Mutating a nanobody against adenylate kinase

Our target is adenylate kinase from Saprospira, an enzyme that transfers phosphate between adenine nucleotides.

Its sequence is: MNFKSMKTLLLLEPPYAVYSLEVEELALQEDYYYLSLSDLFMQEAGSKSALGQSLGELDAKDRYKQLMQSKLRKLPRNIKAGWLLDPDCISSLEEAQALKELLEELNHPLDAIIIGQATAENLLAEVPDYEDKETAAEEIKDYFVKLLPGILQIFPEVPQLELSEQDDWKALHKQIRKLLRGTTQEN

The site combines acidic residues, including Glu22, Glu24, Glu25 and Asp168, with hydrophobic and aromatic ones, including Tyr16, Val18, Leu21, Tyr130 and Trp169.

Our starting nanobody is: QVQLVESGGGLVQAGGSLRLSCAASGFTGRVWRMEWYRQAPGKEREGLAGIYSRGHGTRYADSVKGRFTISRDNAKNTVYLQMNSLKPEDTAVYYCNVKTKRVGEPSEDYWGQGTQVTVSA

This is the structural model for those sequences.
């Protein structure tokens, strides 16, 4: 079997972080498929496919699995460096568990979780003035206290790679390229 | 070469509905948020609704909750505002806003020219 290993990477970031914007740009340059659940949902909801017509009838877990499965099964293997899943691919522990089951069914386990580091203070500084800052603070807290730890418990054997806070995009891009290229090597 | 083209404004009776659209082009792919604002004569511009470029996160000002719905189509770079149960106090020029972001730099705002919505009693 002439199989070239495709990597499967998951990016996690707290609310109001912008790592995903920078990571997507570089992932495309480094020859990854970049996958966003919201993009997949919008593409299917606007289509005439059987899945697109049935999305409203499915519960959240079945909708998640069918959207992700439909896309992931059709991706050509061994043509790209890998798959990089946007943070919007996991918005709850239910989705995290569904993703784990799907990746096991596809025989494509996660190779790493990339964690964008940020302080609550820096995240709150990015909240728009018209949003309620107390609600934003609660969302940020729930990510760090509940969502992130729960996701890591669901994927306990998956290596964790960190993106440290940077004050300029060139430094961040060097960090991202190192991670993407380091994970595109052999397993 | 960034362009925001708003449409869908007009005259409508109280209790009626309008759907605004804002087609965006010329962006480099770092769109963070798409938002709707309005400005009535003699008042400051106020934010009404916002949606992130990814995910289903939406936010609404209290004055429009339950009546207005923001949505987007990332493939077309288009944001929509469905406005229901319109009131005379909703009369304003409505503006589309797109916010881009790059780490270490201030966010950038791009504004449409505005579309007039007039709600008659």

Numbering runs sequentially along each chain, rather than by an antibody scheme. Every structure and binding outcome here is predicted by a model, with nothing measured in an assay. Each trial mutates the running best nanobody, and only improvements carry forward.

We begin in the binder's CDR3 loop with Gly104→Asp. The glycine just grazes target Asp167 and Asp168. Here is the call: predicted binding is down. The aspartate lies against target Asp168, so repulsion between like charges is a likely cause.

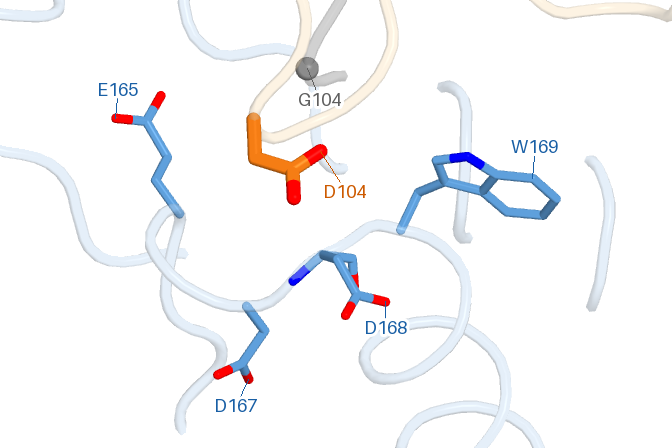
Gly104→Asp is shown near target Asp167 and Asp168, with the old residue gray, the new one orange and target residues blue. Throughout, dashed lines are the polar contacts of just the one model drawn; the text follows the consensus of the predictions, so the two can differ.

Gly104→Ala adds only a methyl group to that same lightly engaged glycine. The verdict is greatly reduced predicted binding. Alanine finds no lasting contact, the nanobody shifts, and binder Lys101 loses its salt bridge to target Glu126. Perhaps the methyl disturbs the loop without offering anything in return.

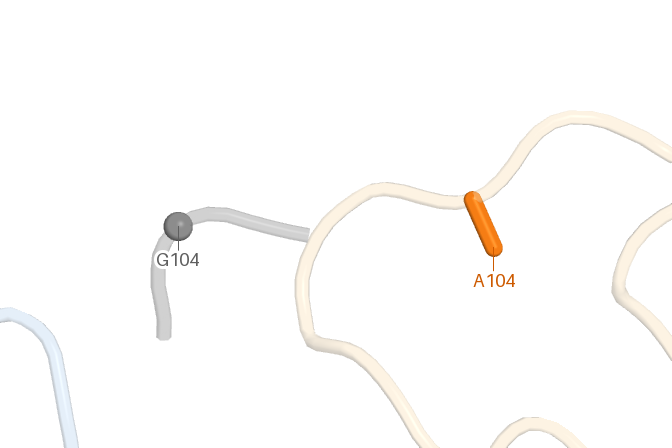
Gly104→Ala is shown with the old binder laid onto the new pose and no target residue close enough to draw.

Next door, Val103→Ile enlarges a residue that rests on target Glu22 and Leu172 and makes backbone hydrogen bonds to Glu22 and Trp169. This variant is predicted to bind about as well as the running best. Isoleucine adds contact with target Val18 and Tyr19 but loses the Trp169 bond, possibly an even trade. Valine stays.

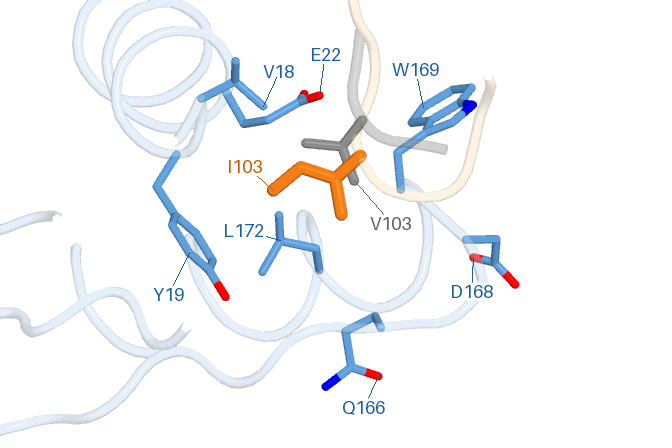
Val103→Ile is shown among target Val18, Tyr19, Glu22 and Leu172.

In CDR2, Tyr52→Asn removes a ring that lies against target Tyr16. Predicted binding goes down. Asparagine makes no consistent contact, suggesting that it is too short to replace the aromatic packing.

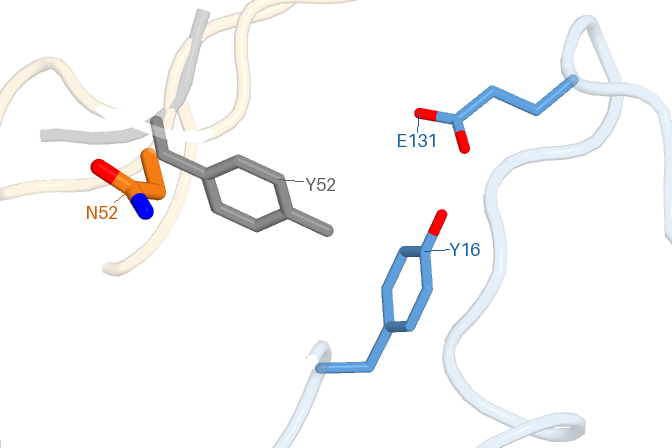
Tyr52→Asn is shown beside target Tyr16 and Glu131.

Arg102→Gly removes a CDR3 side chain that forms salt bridges with target Glu22 and Glu25 and leans on Trp169. The modelled binder is likely far looser than the running best. It cannot be placed reliably on the target, so we can only suspect the missing side chain and a floppier loop.

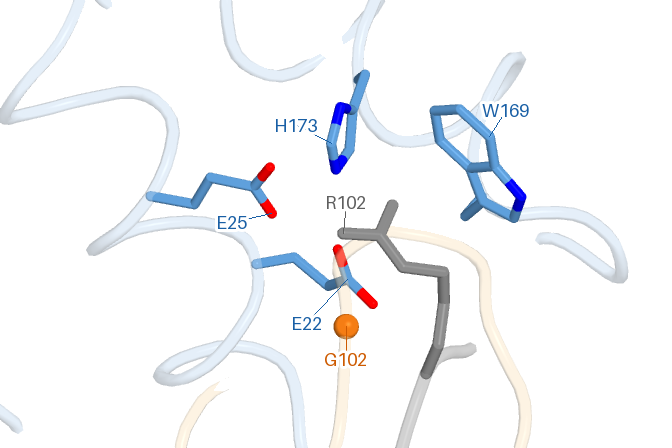
Arg102→Gly is laid onto the earlier pose, near target Glu22, Glu25 and Trp169.

Gly104→Tyr puts a large ring where glycine skims target Asp167 and Asp168. The binding call is a predicted gain, and tyrosine carries forward. It contacts target Glu165, Gln166, Asp168, Trp169 and Leu172, and hydrogen-bonds to the Gln166 backbone. Unlike alanine or aspartate, it apparently makes enough favorable contact to repay the loss of glycine.

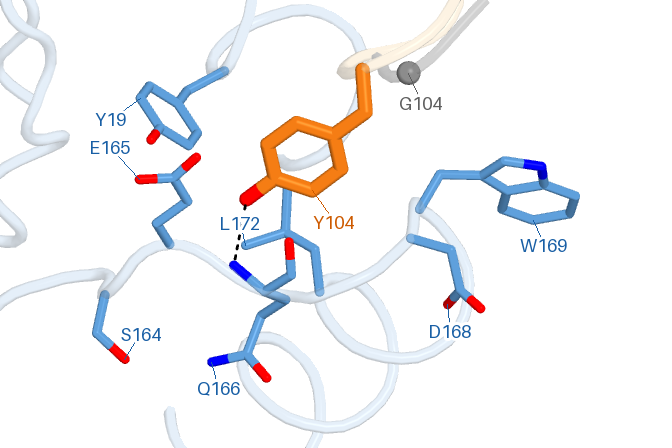
Gly104→Tyr is shown among target Glu165, Gln166, Asp168, Trp169 and Leu172.

In the framework, Gly47→Ser changes a residue that brushes target Tyr130. Here the call is that predicted binding is sharply down. Serine has no stable target partner, and hydrogen bonds to target Tyr16, Asp88 and His173 disappear elsewhere. The effect may be indirect, since the local contacts do not explain it.

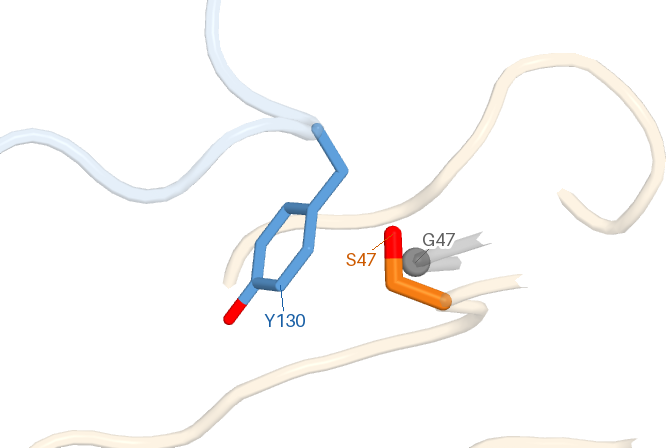
Gly47→Ser is shown beside target Tyr130.

Now Ala49→Val, Arg54→Thr, Gly55→Phe and Tyr104→Leu arrive together. Binder Ala49 grazes target Tyr130, and Arg54 forms salt bridges with target Glu24, Asp39 and Asp86. The Gly55 backbone bonds to target Asp88, while Tyr104 covers the target's Gln166 patch. The verdict is much weaker predicted binding.

Val49 still only grazes Tyr130. Thr54 reaches target Ala17 and Leu21, and Phe55 meets target Tyr16, but the salt bridges are gone, and Leu104 lacks tyrosine's hydrogen bond. Those losses plausibly matter, though we cannot separate them.

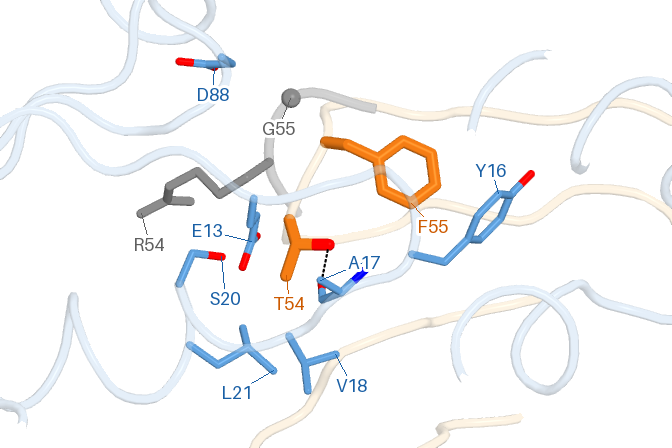
Arg54→Thr and Gly55→Phe are shown near target Tyr16, Ala17, Leu21 and Asp88.

Ala49→Gly, on its own, trims that framework residue at the edge of target Tyr130. The variant is predicted to bind better than the running best, and replaces it. Glycine hardly touches Tyr130 either, and binder Arg59 loses a hydrogen bond to target Tyr16, so the contacts leave this gain unexplained.

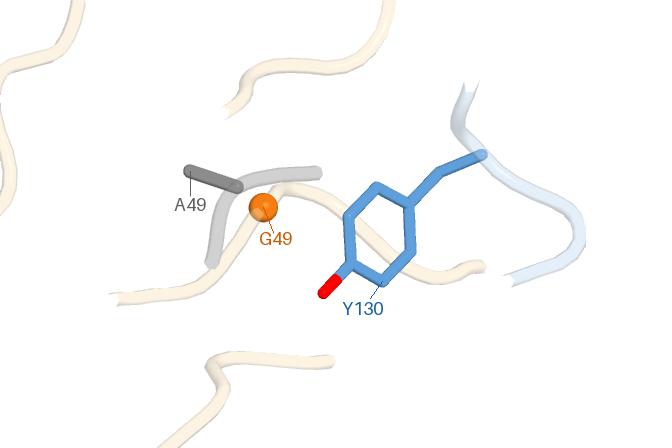
Ala49→Gly is shown beside target Tyr130.

The next trial combines Gly49→Asn, Gly50→Glu, Arg102→Thr and Tyr104→Leu. Both glycines skim target Tyr130. Arg102 engages target Glu22, Glu25, Trp169 and His173, and Tyr104 holds its patch around target Gln166. Predicted binding goes far down. No trustworthy pose emerges; crowding near Tyr130 and lost CDR3 contacts are both possible causes.

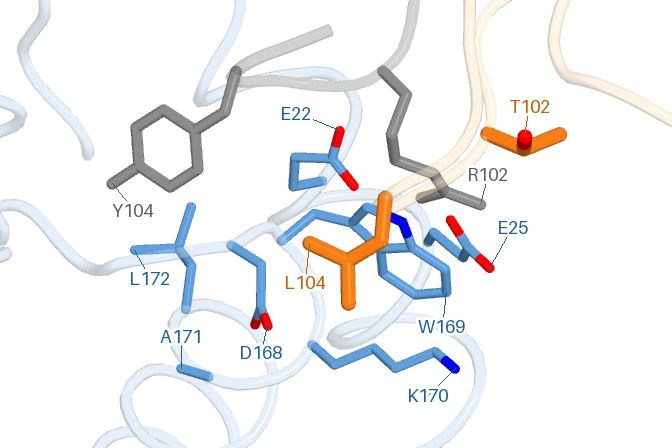
Tyr104→Leu and Arg102→Thr are laid onto the earlier pose, near target Glu22, Glu25, Asp168 and Trp169.

Arg102→Phe alone replaces the arginine that pairs with those two target glutamates. In the model, this binder is likely looser than the running best. The ring keeps contact with target Trp169, but that apparently does not make up for losing the salt bridges and the hydrogen bond to target His173.

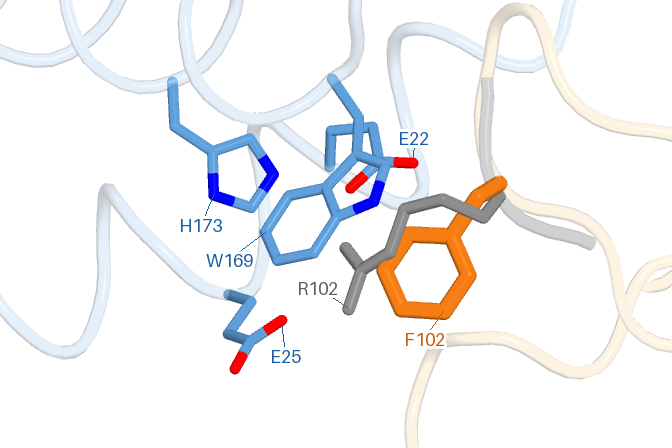
Arg102→Phe is shown with target Glu22, Glu25, Trp169 and His173.

Now consider Arg30→Ala, Tyr52→Ile, Arg54→Ser and Gly55→Arg. Arg30, in CDR1, brushes target Leu21 and Glu25, and Tyr52 engages target Tyr16 and Glu131. Arg54 pairs with target Glu24 and Asp86, while Gly55 skims target Ser38 and Asp88. The binding call is a predicted loss.

Ala30 settles on target Leu21 and Ile52 on target Pro128, but Ser54 and Arg55 scarcely reach the surface. An arginine one position along seemingly cannot stand in for Arg54, although losing Tyr52 may also contribute.

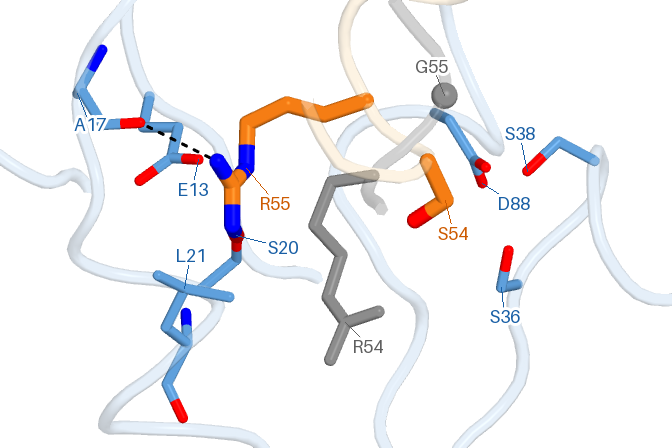
Arg54→Ser and Gly55→Arg are shown near target Ser36, Ser38 and Asp88.

Another combination is Arg30→Pro, Lys99→Val, Arg102→Phe and Tyr104→Ser. Arg30 lightly touches target Leu21 and Glu25, and Lys99 has no regular target partner. Arg102 holds its glutamate salt bridges, and Tyr104 its patch around target Gln166. Here is the call: predicted binding is up, and all four mutations carry forward.

Pro30 rests on target Leu21, and Phe102 on target Glu22 and Trp169. Ser104 preserves the hydrogen bond to the Gln166 backbone, while Val99 makes no lasting target contact. Since Arg102→Phe alone is unfavorable, its companions presumably offset or alter its effect, but we cannot credit any one of them.

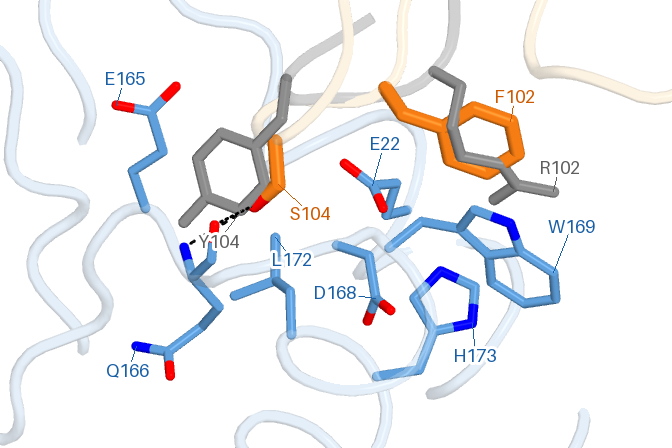
Tyr104→Ser and Arg102→Phe are shown with target Glu22, Gln166, Asp168 and Trp169.

Val103→Ile returns in this new setting, where valine contacts target Val18, Tyr19, Glu165 and Leu172 and its backbone bonds to Glu22. The verdict is reduced predicted binding. Isoleucine trades packing against Glu165 for Glu22, while binder Ser104 loses its packing and binder Glu105 its hydrogen bond to target Trp169. The extra bulk, tolerated earlier, may now displace its neighbors.

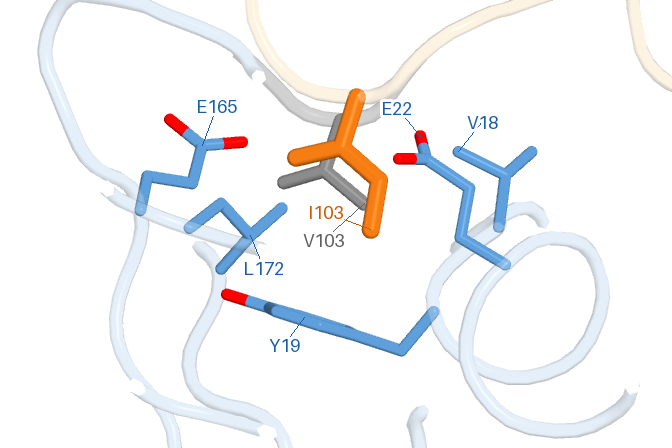
Val103→Ile is shown among target Val18, Tyr19, Glu22, Glu165 and Leu172.

Then come Pro30→Leu, Gly49→Glu, Phe102→Val and Val103→Ala. Pro30 sits on target Leu21, Gly49 grazes target Tyr130, Phe102 meets target Glu22 and Trp169, and Val103 nestles by target Tyr19 and Leu172. This variant is predicted to bind far worse than the running best. Without a dependable pose, we can only suggest reduced CDR3 packing or poor tolerance of charge at position 49.

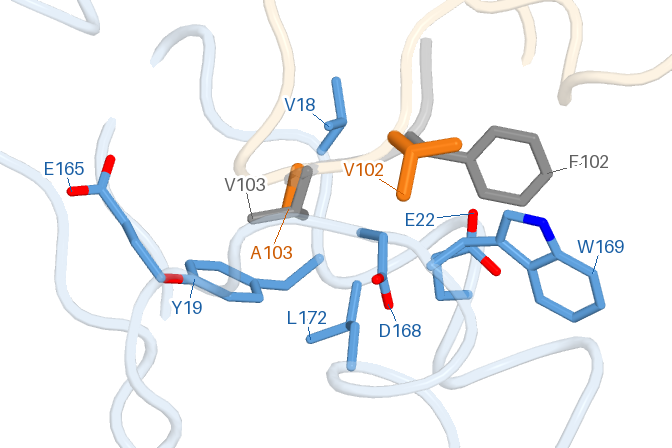
Val103→Ala and Phe102→Val are laid onto the earlier pose, near target Tyr19, Glu22, Trp169 and Leu172.

The overall best therefore carries Arg30→Pro, Ala49→Gly, Lys99→Val, Arg102→Phe and Gly104→Ser. It is predicted to bind far better than the start, with a confidently modelled interface.

Its sequence is: QVQLVESGGGLVQAGGSLRLSCAASGFTGPVWRMEWYRQAPGKEREGLGGIYSRGHGTRYADSVKGRFTISRDNAKNTVYLQMNSLKPEDTAVYYCNVVTKFVSEPSEDYWGQGTQVTVSA

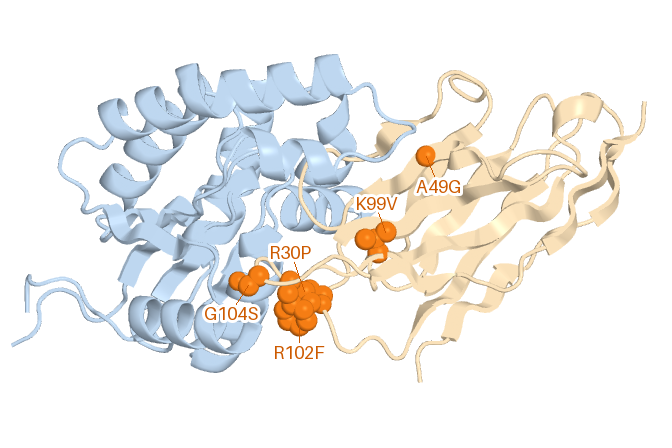
The final complex is shown with the target pale blue, the binder pale orange and side chains that differ from the start as orange spheres.

So what does this target want? The predictions favor aromatic and hydrophobic packing, flanked by positive charges facing its acids. Binder Trp32 and Tyr52 lie against target Tyr16, Arg54 pairs with target Glu24, Asp39 and Asp86, and Arg59 with target Glu131 and Glu139. Of these, only Tyr52 is tested alone.

In CDR3, they favor a large side chain at 102 against target Trp169: arginine, or phenylalanine with its accompanying mutations. They favor valine at 103, and at 104 a hydroxyl-bearing residue that bonds to the target's Gln166 backbone. They argue against negative charge beside target Asp168, alanine at binder 104 and stripping position 102 of its side chain. Near target Tyr130, they favor keeping binder positions 47 and 49 as small as glycine.